The target was a bacterial protein containing an HTH-like (helix-turn-helix-like) domain, possibly only one domain of the full chain. Its binding site spanned the N-terminus, the first helix and the end of a later helix.

Target sequence: MINAKTLQAIRTAIDSAPRNAYVAELHLQIVKYANELQPLSGKAFCEALGISQAYGTEFTKMLKIAPRLRLAGMDQTRI

The binder was a nanobody, numbered sequentially rather than by an antibody scheme.

Starting sequence: EVQLVESGGGVVQPGGSLRLSCVASRIIFDLDLMAWYRQTPGNQRDWLATIFIDDSKTYADSVKGRFTVSRDNAKNTVYLQMNSLRPEDTALYYCRDFRYDYWGQGTLVTVSS

The two are predicted to dock like this:
């Protein structure tokens, strides 16, 4: 089960980002919500957000990075 | 148990319109994050449109401008309005609930002269 408000927050954040910061914002959002996003495949994530399937790989990479960032002290509520 | 039931499919001429419905039975939660897909024989299901809790919508490039997704929470129903239909739109159309990953059984749309 996935929280629809989480996916809506991600979509709002990436749609509001400047064009040259779109991918950076996408990465940050995946890292921010990584724990909730674990059940999704990259394909399902892209379909739910209506974004290019090419970002499925970026989704997987960011899910792998997020735990190390959190252990290093990243506060997900401030990003 | 939750079921999604699509309806409204049929045979239509090119350039015609159809409105598909997806009714959720016994859903405890709102239809917050719903999508439409279609499938032709021998192929994977293609994503078409997603509708969010705030009524915002996204569309695949292949249908943008021709298809419109909408929701009526009072009727527990999501709609797909399909305009300017073409033969390549012929497919079995499914709705999907992303929160619980439920799918309907599909409704067939045939576009032919």
């Amino acid at each position: 089960m996935i929280n629809a408000k989480t996916l809506q927050a991600i979509r709002t954040a990436i749609d509001s980002a400047p064009r040259n910061a779109y991918v950076a914002e996408l990465h940050l959002q995946i890292v921010k919500y990584a724990n909730e996003l674990q059940p999704l495949s990259g394909k399902a994530f892209c379909e739910a957000l209506g974004i290019s399937q090419a970002y499925g790989t970026e989704f997987t990479k960011m899910l792998k990075i997020a735990p190390r960032l959190r252990l290093a002290g990243m506060d997900q509520t401030r990003i | 148990e939750v079921q999604l039931v699509e309806s409204g499919g049929g045979v239509v001429q090119p350039g015609g319109s159809l409105r598909l419905s997806c009714v959720a039975s016994r859903i405890i939660f709102d239809l917050d994050l719903m999508a439409w897909y279609r499938q032709t024989p021998g192929n994977q299901r293609d994503w078409l449109a997603t509708i969010f809790i705030d009524d915002s919508k996204t569309y695949a490039d292949s249908v943008k401008g021709r298809f419109t997704v909408s929701r009526d929470n009072a009727k527990n129903t999501v709609y797909l309005q399909m305009n300017s239909l073409r033969p390549e739109d012929t497919a079995l159309y499914y709705c999907r609930d992303f929160r619980y990953d439920y799918w309907g059984q599909g409704t067939l749309v045939t576009v032919s002269s």

All structures here, and every gain, loss or tie, were computed rather than measured. Each step made replacements in the parent, the best design up to that point.

Step 1 tested D32Q+D54P+R96K, and predicted affinity worsened. In the parent, CDR1 Asp32 grazed target Ala4, CDR2 Asp54 hydrogen-bonded to target Gln8, and CDR3 Arg96 formed a salt bridge with target Glu47. The variant could not be placed reliably. Proline cannot make that hydrogen bond and lysine has less reach than arginine, so either might have contributed.

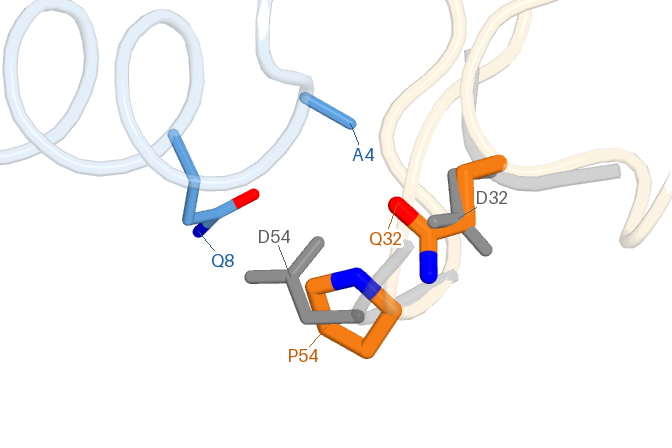
D54P and D32Q near target Ala4 and Gln8, with old side chains in gray, new ones in orange and target residues in blue. These views use one predicted model apiece and draw its polar contacts as dashes; a bond that most other predictions lack is treated as absent in the text.

With D54E+F98S+R99S in place at step 2, the binder was predicted to underperform the parent badly. In CDR3, Phe98 had lain against target Glu47 and Ala48, while Arg99 touched Ala4 and made a backbone hydrogen bond with Ile2. No dependable pose emerged. Serine would cover little of that surface, though the longer acid at 54 could also have mattered.

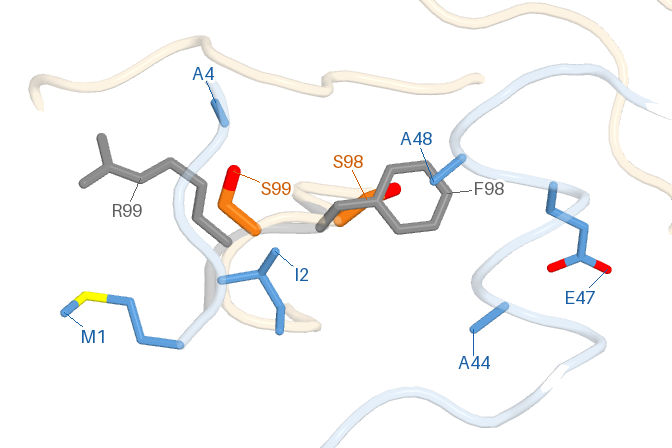
R99S and F98S, overlaid on the parent's pose, near target Ile2, Ala4, Glu47 and Ala48.

With D32S+F98M, the step 3 binder likely ranked far below the parent. Its position on the target was uncertain. Asp32 had contributed little contact, so suspicion fell on exchanging the flat Phe98 ring for flexible methionine.

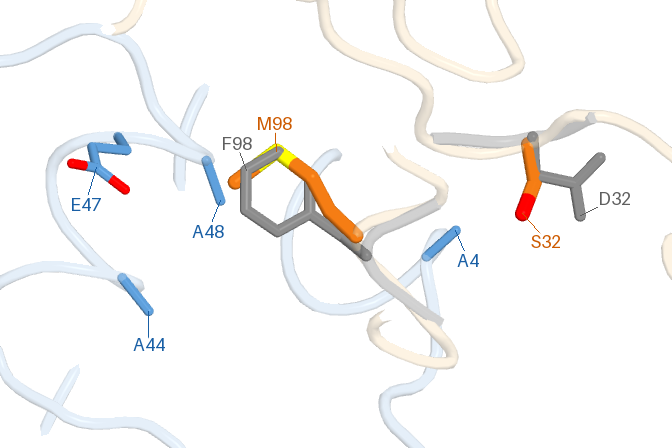
F98M and D32S, overlaid on the parent's pose, near target Ala4, Glu47 and Ala48.

In step 4, the D32N+F52Y variant's predicted engagement faded sharply. CDR2 Phe52 had nestled among target Gln8, Arg11 and Leu49. The variant's pose was unresolved; an added hydroxyl may have fitted poorly there, but its effect was not separated from that of D32N.

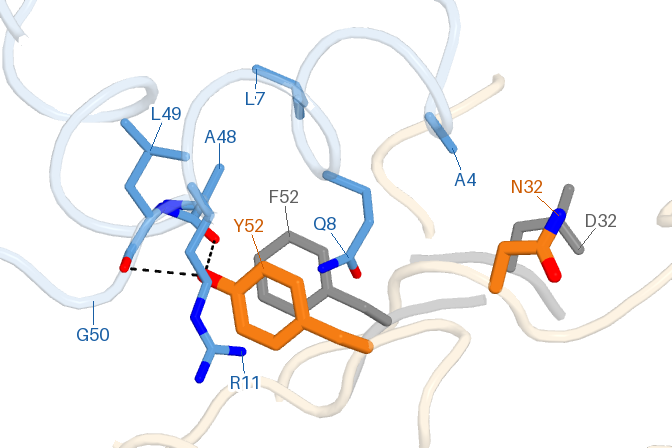
F52Y and D32N near target Ala4, Gln8, Arg11 and Leu49.

Bearing L33V+I53V+S56K, the step 5 binder was expected to bind with about unchanged strength, and the parent stayed. Val33 kept leucine's contact with target Leu7, and Val53 brushed Ala4 and Gln8. In CDR2, Ser56 had hydrogen-bonded to target Arg11; lysine instead lay along that like-charged residue and formed a salt bridge with Asp15. Gains and costs may have cancelled.

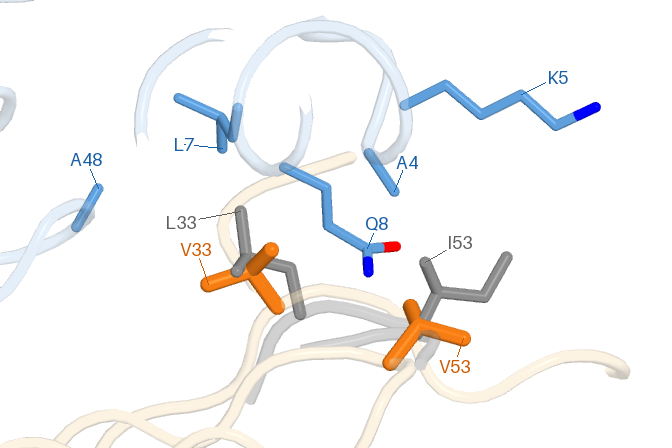
L33V and I53V near target Ala4, Leu7 and Gln8.

At step 6, the S56R variant's predicted affinity rose above the parent's, and it became the new parent. Arginine gave up serine's hydrogen bond to target Arg11 but rested against it, hydrogen-bonded to Thr12 and paired with Asp15. These contacts apparently outweighed the nearby positive charge. Binder Asp54 now bonded to Gln8 through a backbone group.

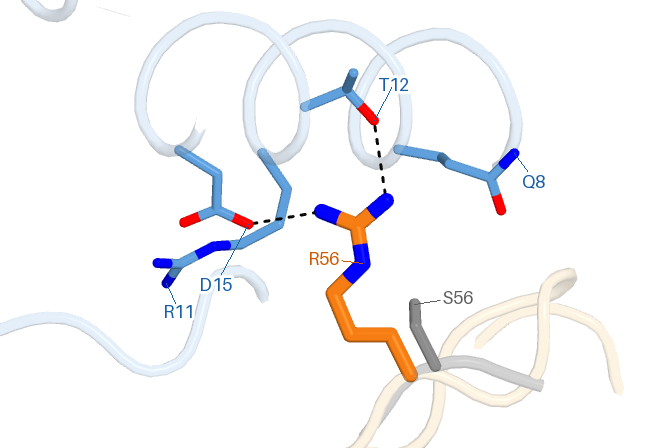
S56R beside target Arg11, Thr12 and Asp15.

Step 7 brought T58L, and computed affinity worsened greatly. CDR2 Thr58 had sat against target Gly50, and no convincing complex formed with leucine. Such a close approach to the target's backbone may have left no room for a larger side chain.

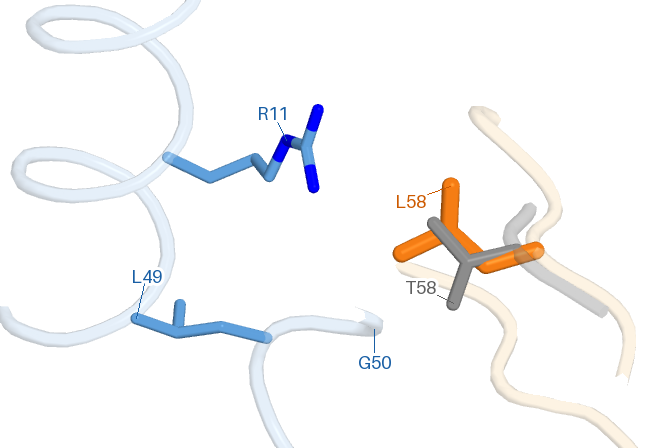
T58L near target Leu49 and Gly50.

With D54N in place at step 8, the binder was modelled to fall far short of the parent. Asp54 had touched and hydrogen-bonded to target Gln8, whereas the variant lacked a reliable pose. Asparagine keeps the shape but drops the charge, and the contacts did not explain so large an effect.

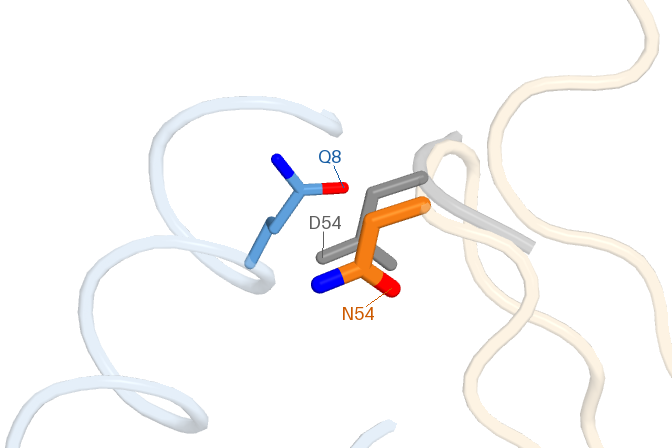
D54N beside target Gln8.

With T50I+F52L+R56W, the step 9 binder likely ranked far below the parent. It could not be placed with confidence. The replacements removed the Thr50 hydroxyl beside target Glu47's backbone, the Phe52 ring on the first helix, and the Arg56 charge that paired with target Asp15. Any of these could have been responsible.

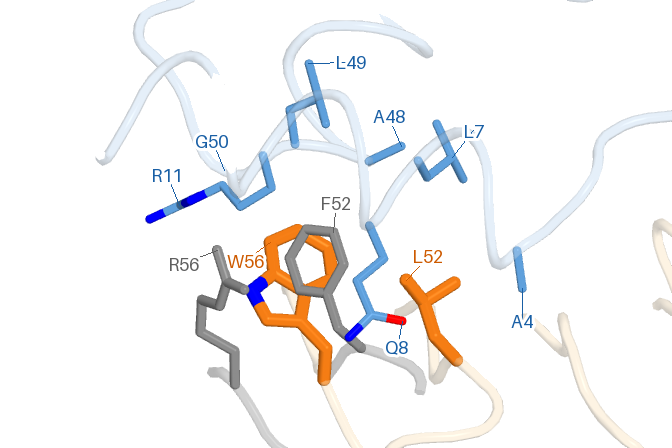
F52L and R56W near target Leu7, Gln8, Arg11 and Leu49.

In step 10, the I28D+R99V variant's predicted engagement intensified greatly, and it took over as parent. CDR1 position 28 made no lasting target contact before or after. Val99 kept the backbone hydrogen bond to target Ile2 and touched Met1 instead of Ala4, while binder Ile53 and Asp54 lost some contact with Gln8. Valine may have suited this nonpolar terminus, and both replacements made the binder more negative, but neither was tested alone.

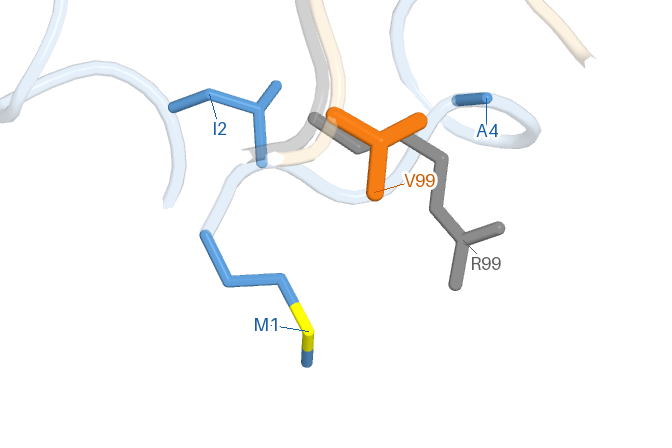
R99V beside target Met1, Ile2 and Ala4.

Bearing D30N+D32E+D54N, the step 11 binder was predicted to bind more strongly, and all three replacements were carried forward. Position 30 stayed off the interface, Glu32 kept the contact with target Ala4, and Asn54 leaned on Gln8 without aspartate's hydrogen bond. Binder Ile53 gained contact with Ala4 and Gln8, while Arg56 lost its bond to Thr12. D54N had fared badly alone in step 8, so its effect evidently depended on the surrounding sequence.

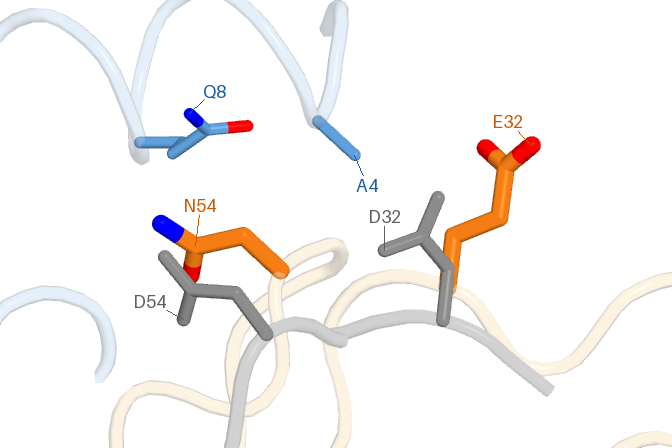
D32E and D54N near target Ala4 and Gln8.

At step 12, the N54T+R56K+R96Y variant's affinity probably sank far below the parent's. Lys56 preserved the salt bridge with target Asp15, but Tyr96 lost the one with Glu47 and found no stable substitute. Thr54 only skimmed Gln8, and Ile53 left Ala4 and Gln8. The missing charge pair was a plausible cause, though not an isolated one.

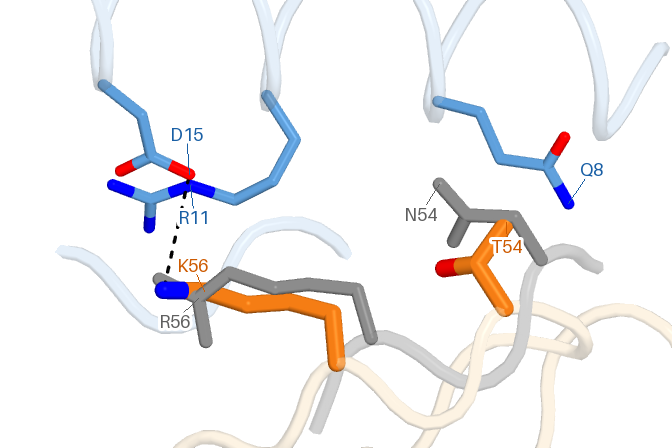
R56K and N54T near target Gln8, Arg11 and Asp15.

Step 13 introduced F52M+F98V, and predicted affinity worsened severely. Phe52 had covered target Leu7, Gln8, Arg11 and Leu49, and Phe98 had covered Ala44, Glu47 and Ala48. No trustworthy pose remained, suggesting that nonpolar character alone could not stand in for both rings.

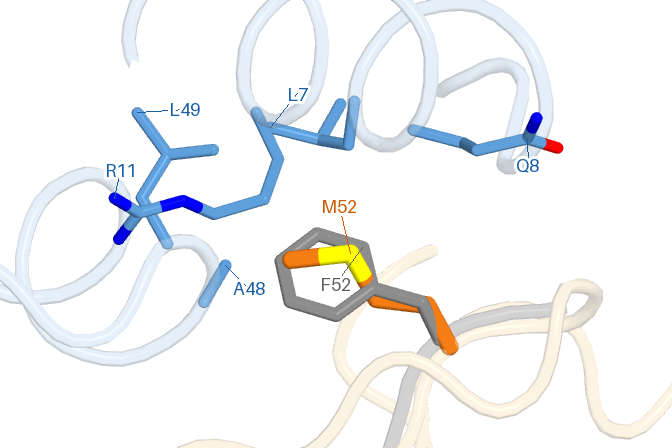
F52M, overlaid on the parent's pose, near target Leu7, Gln8, Arg11 and Leu49.

With I53L+N54L in place at step 14, the binder was expected to underperform the parent by a wide margin. Ile53 had touched target Ala4, Lys5 and Gln8, but leucine retained only Lys5. Leu54 hardly reached Gln8. CDR2 appeared to have loosened its fit against the first helix.

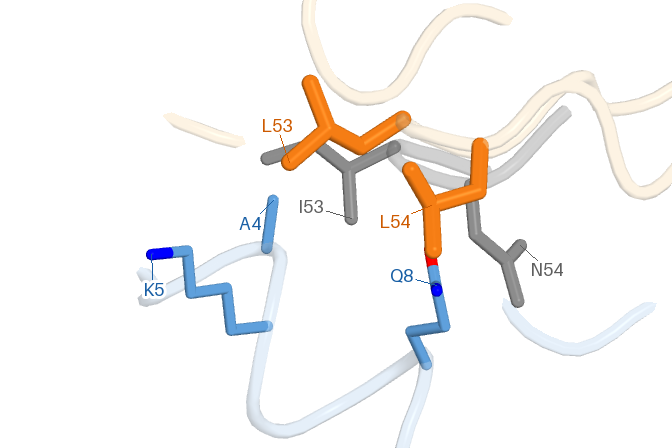
I53L and N54L near target Ala4, Lys5 and Gln8.

With N54T+F98W+V99I, the step 15 binder likely ranked far below the parent. The pose was uncertain, and with it the contacts to target Gln8 and Ile2. Tryptophan may have been too large for the Phe98 site, although the other replacements clouded that reading.

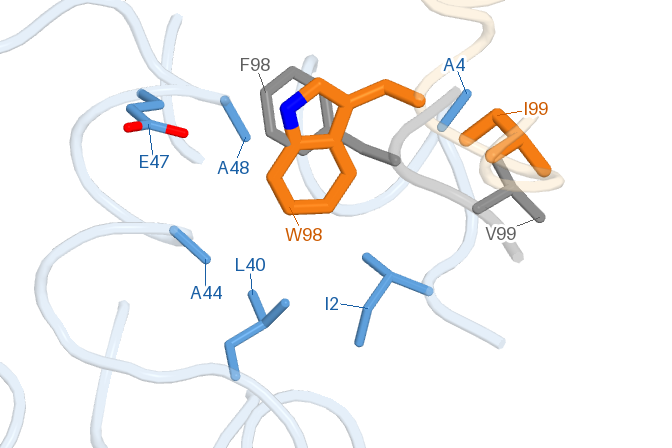
F98W and V99I near target Ile2, Ala44, Glu47 and Ala48.

In step 16, the F98I variant's computed engagement faded steeply. It had no well-defined pose. This lone replacement suggested that a branched aliphatic side chain could not reproduce the ring's fit over target Ala44, Glu47 and Ala48.

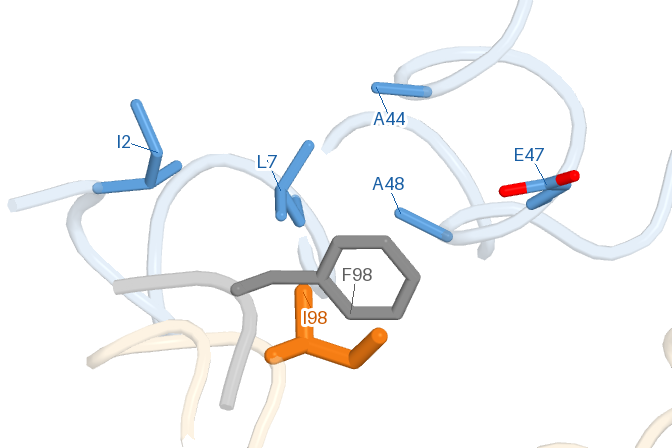
F98I beside target Ala44, Glu47 and Ala48.

Bearing E32W+F52Y+Y100V, the step 17 binder was predicted to bind much less strongly. No credible pose was found. The replacements put a bulky ring where Glu32 met target Ala4, added a hydroxyl to Phe52, and shrank CDR3 Tyr100, which had rested on target Met1. Their effects could not be separated.

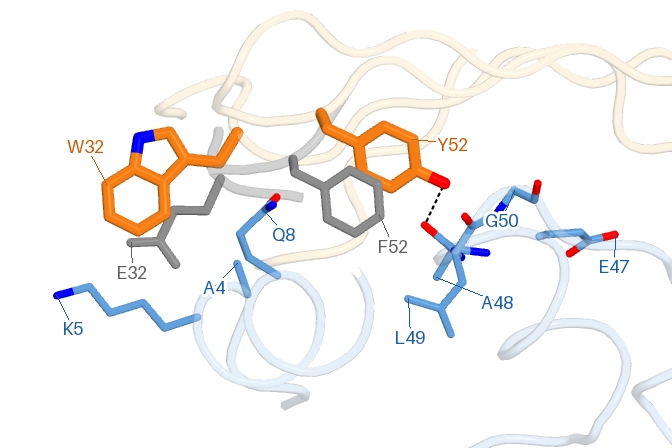
F52Y and E32W near target Ala4, Gln8 and Leu49.

The best design was that of step 11, carrying I28D+D30N+D32E+D54N+S56R+R99V. It was predicted to bind far better than the start, with a confidently modelled interface.

Final sequence: EVQLVESGGGVVQPGGSLRLSCVASRIDFNLELMAWYRQTPGNQRDWLATIFINDRKTYADSVKGRFTVSRDNAKNTVYLQMNSLRPEDTALYYCRDFVYDYWGQGTLVTVSS

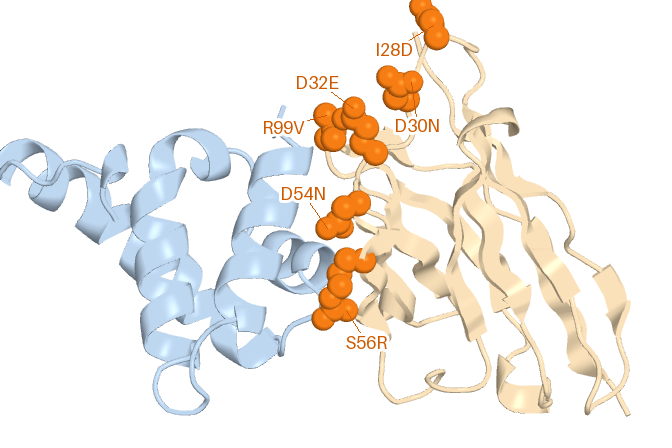
The final complex, with the target in pale blue, the binder in pale orange and side chains differing from the start as orange spheres.

Overall, the predictions favored a binder that gripped both target helices. At target Glu47, that meant a positive partner in Arg96 and hydrogen bonds from Tyr37, Trp47 and Thr50, with Phe98 covering the neighbouring alanines. On the first helix, it meant Phe52 and Ile53 around target Gln8, and a long, basic Arg56 reaching Asp15. Val99 paired with target Ile2 through its backbone, so arginine was not needed there, and Tyr100 covered Met1.

The predictions argued most directly against isoleucine at binder position 98 and leucine at 58, where compact threonine was preferred. Every other replacement of Phe98, and every replacement of Phe52 or Arg96, also lost ground, though always alongside other changes. Position 54 favored aspartate or asparagine depending on context, so a result there was not safe to transfer between parents.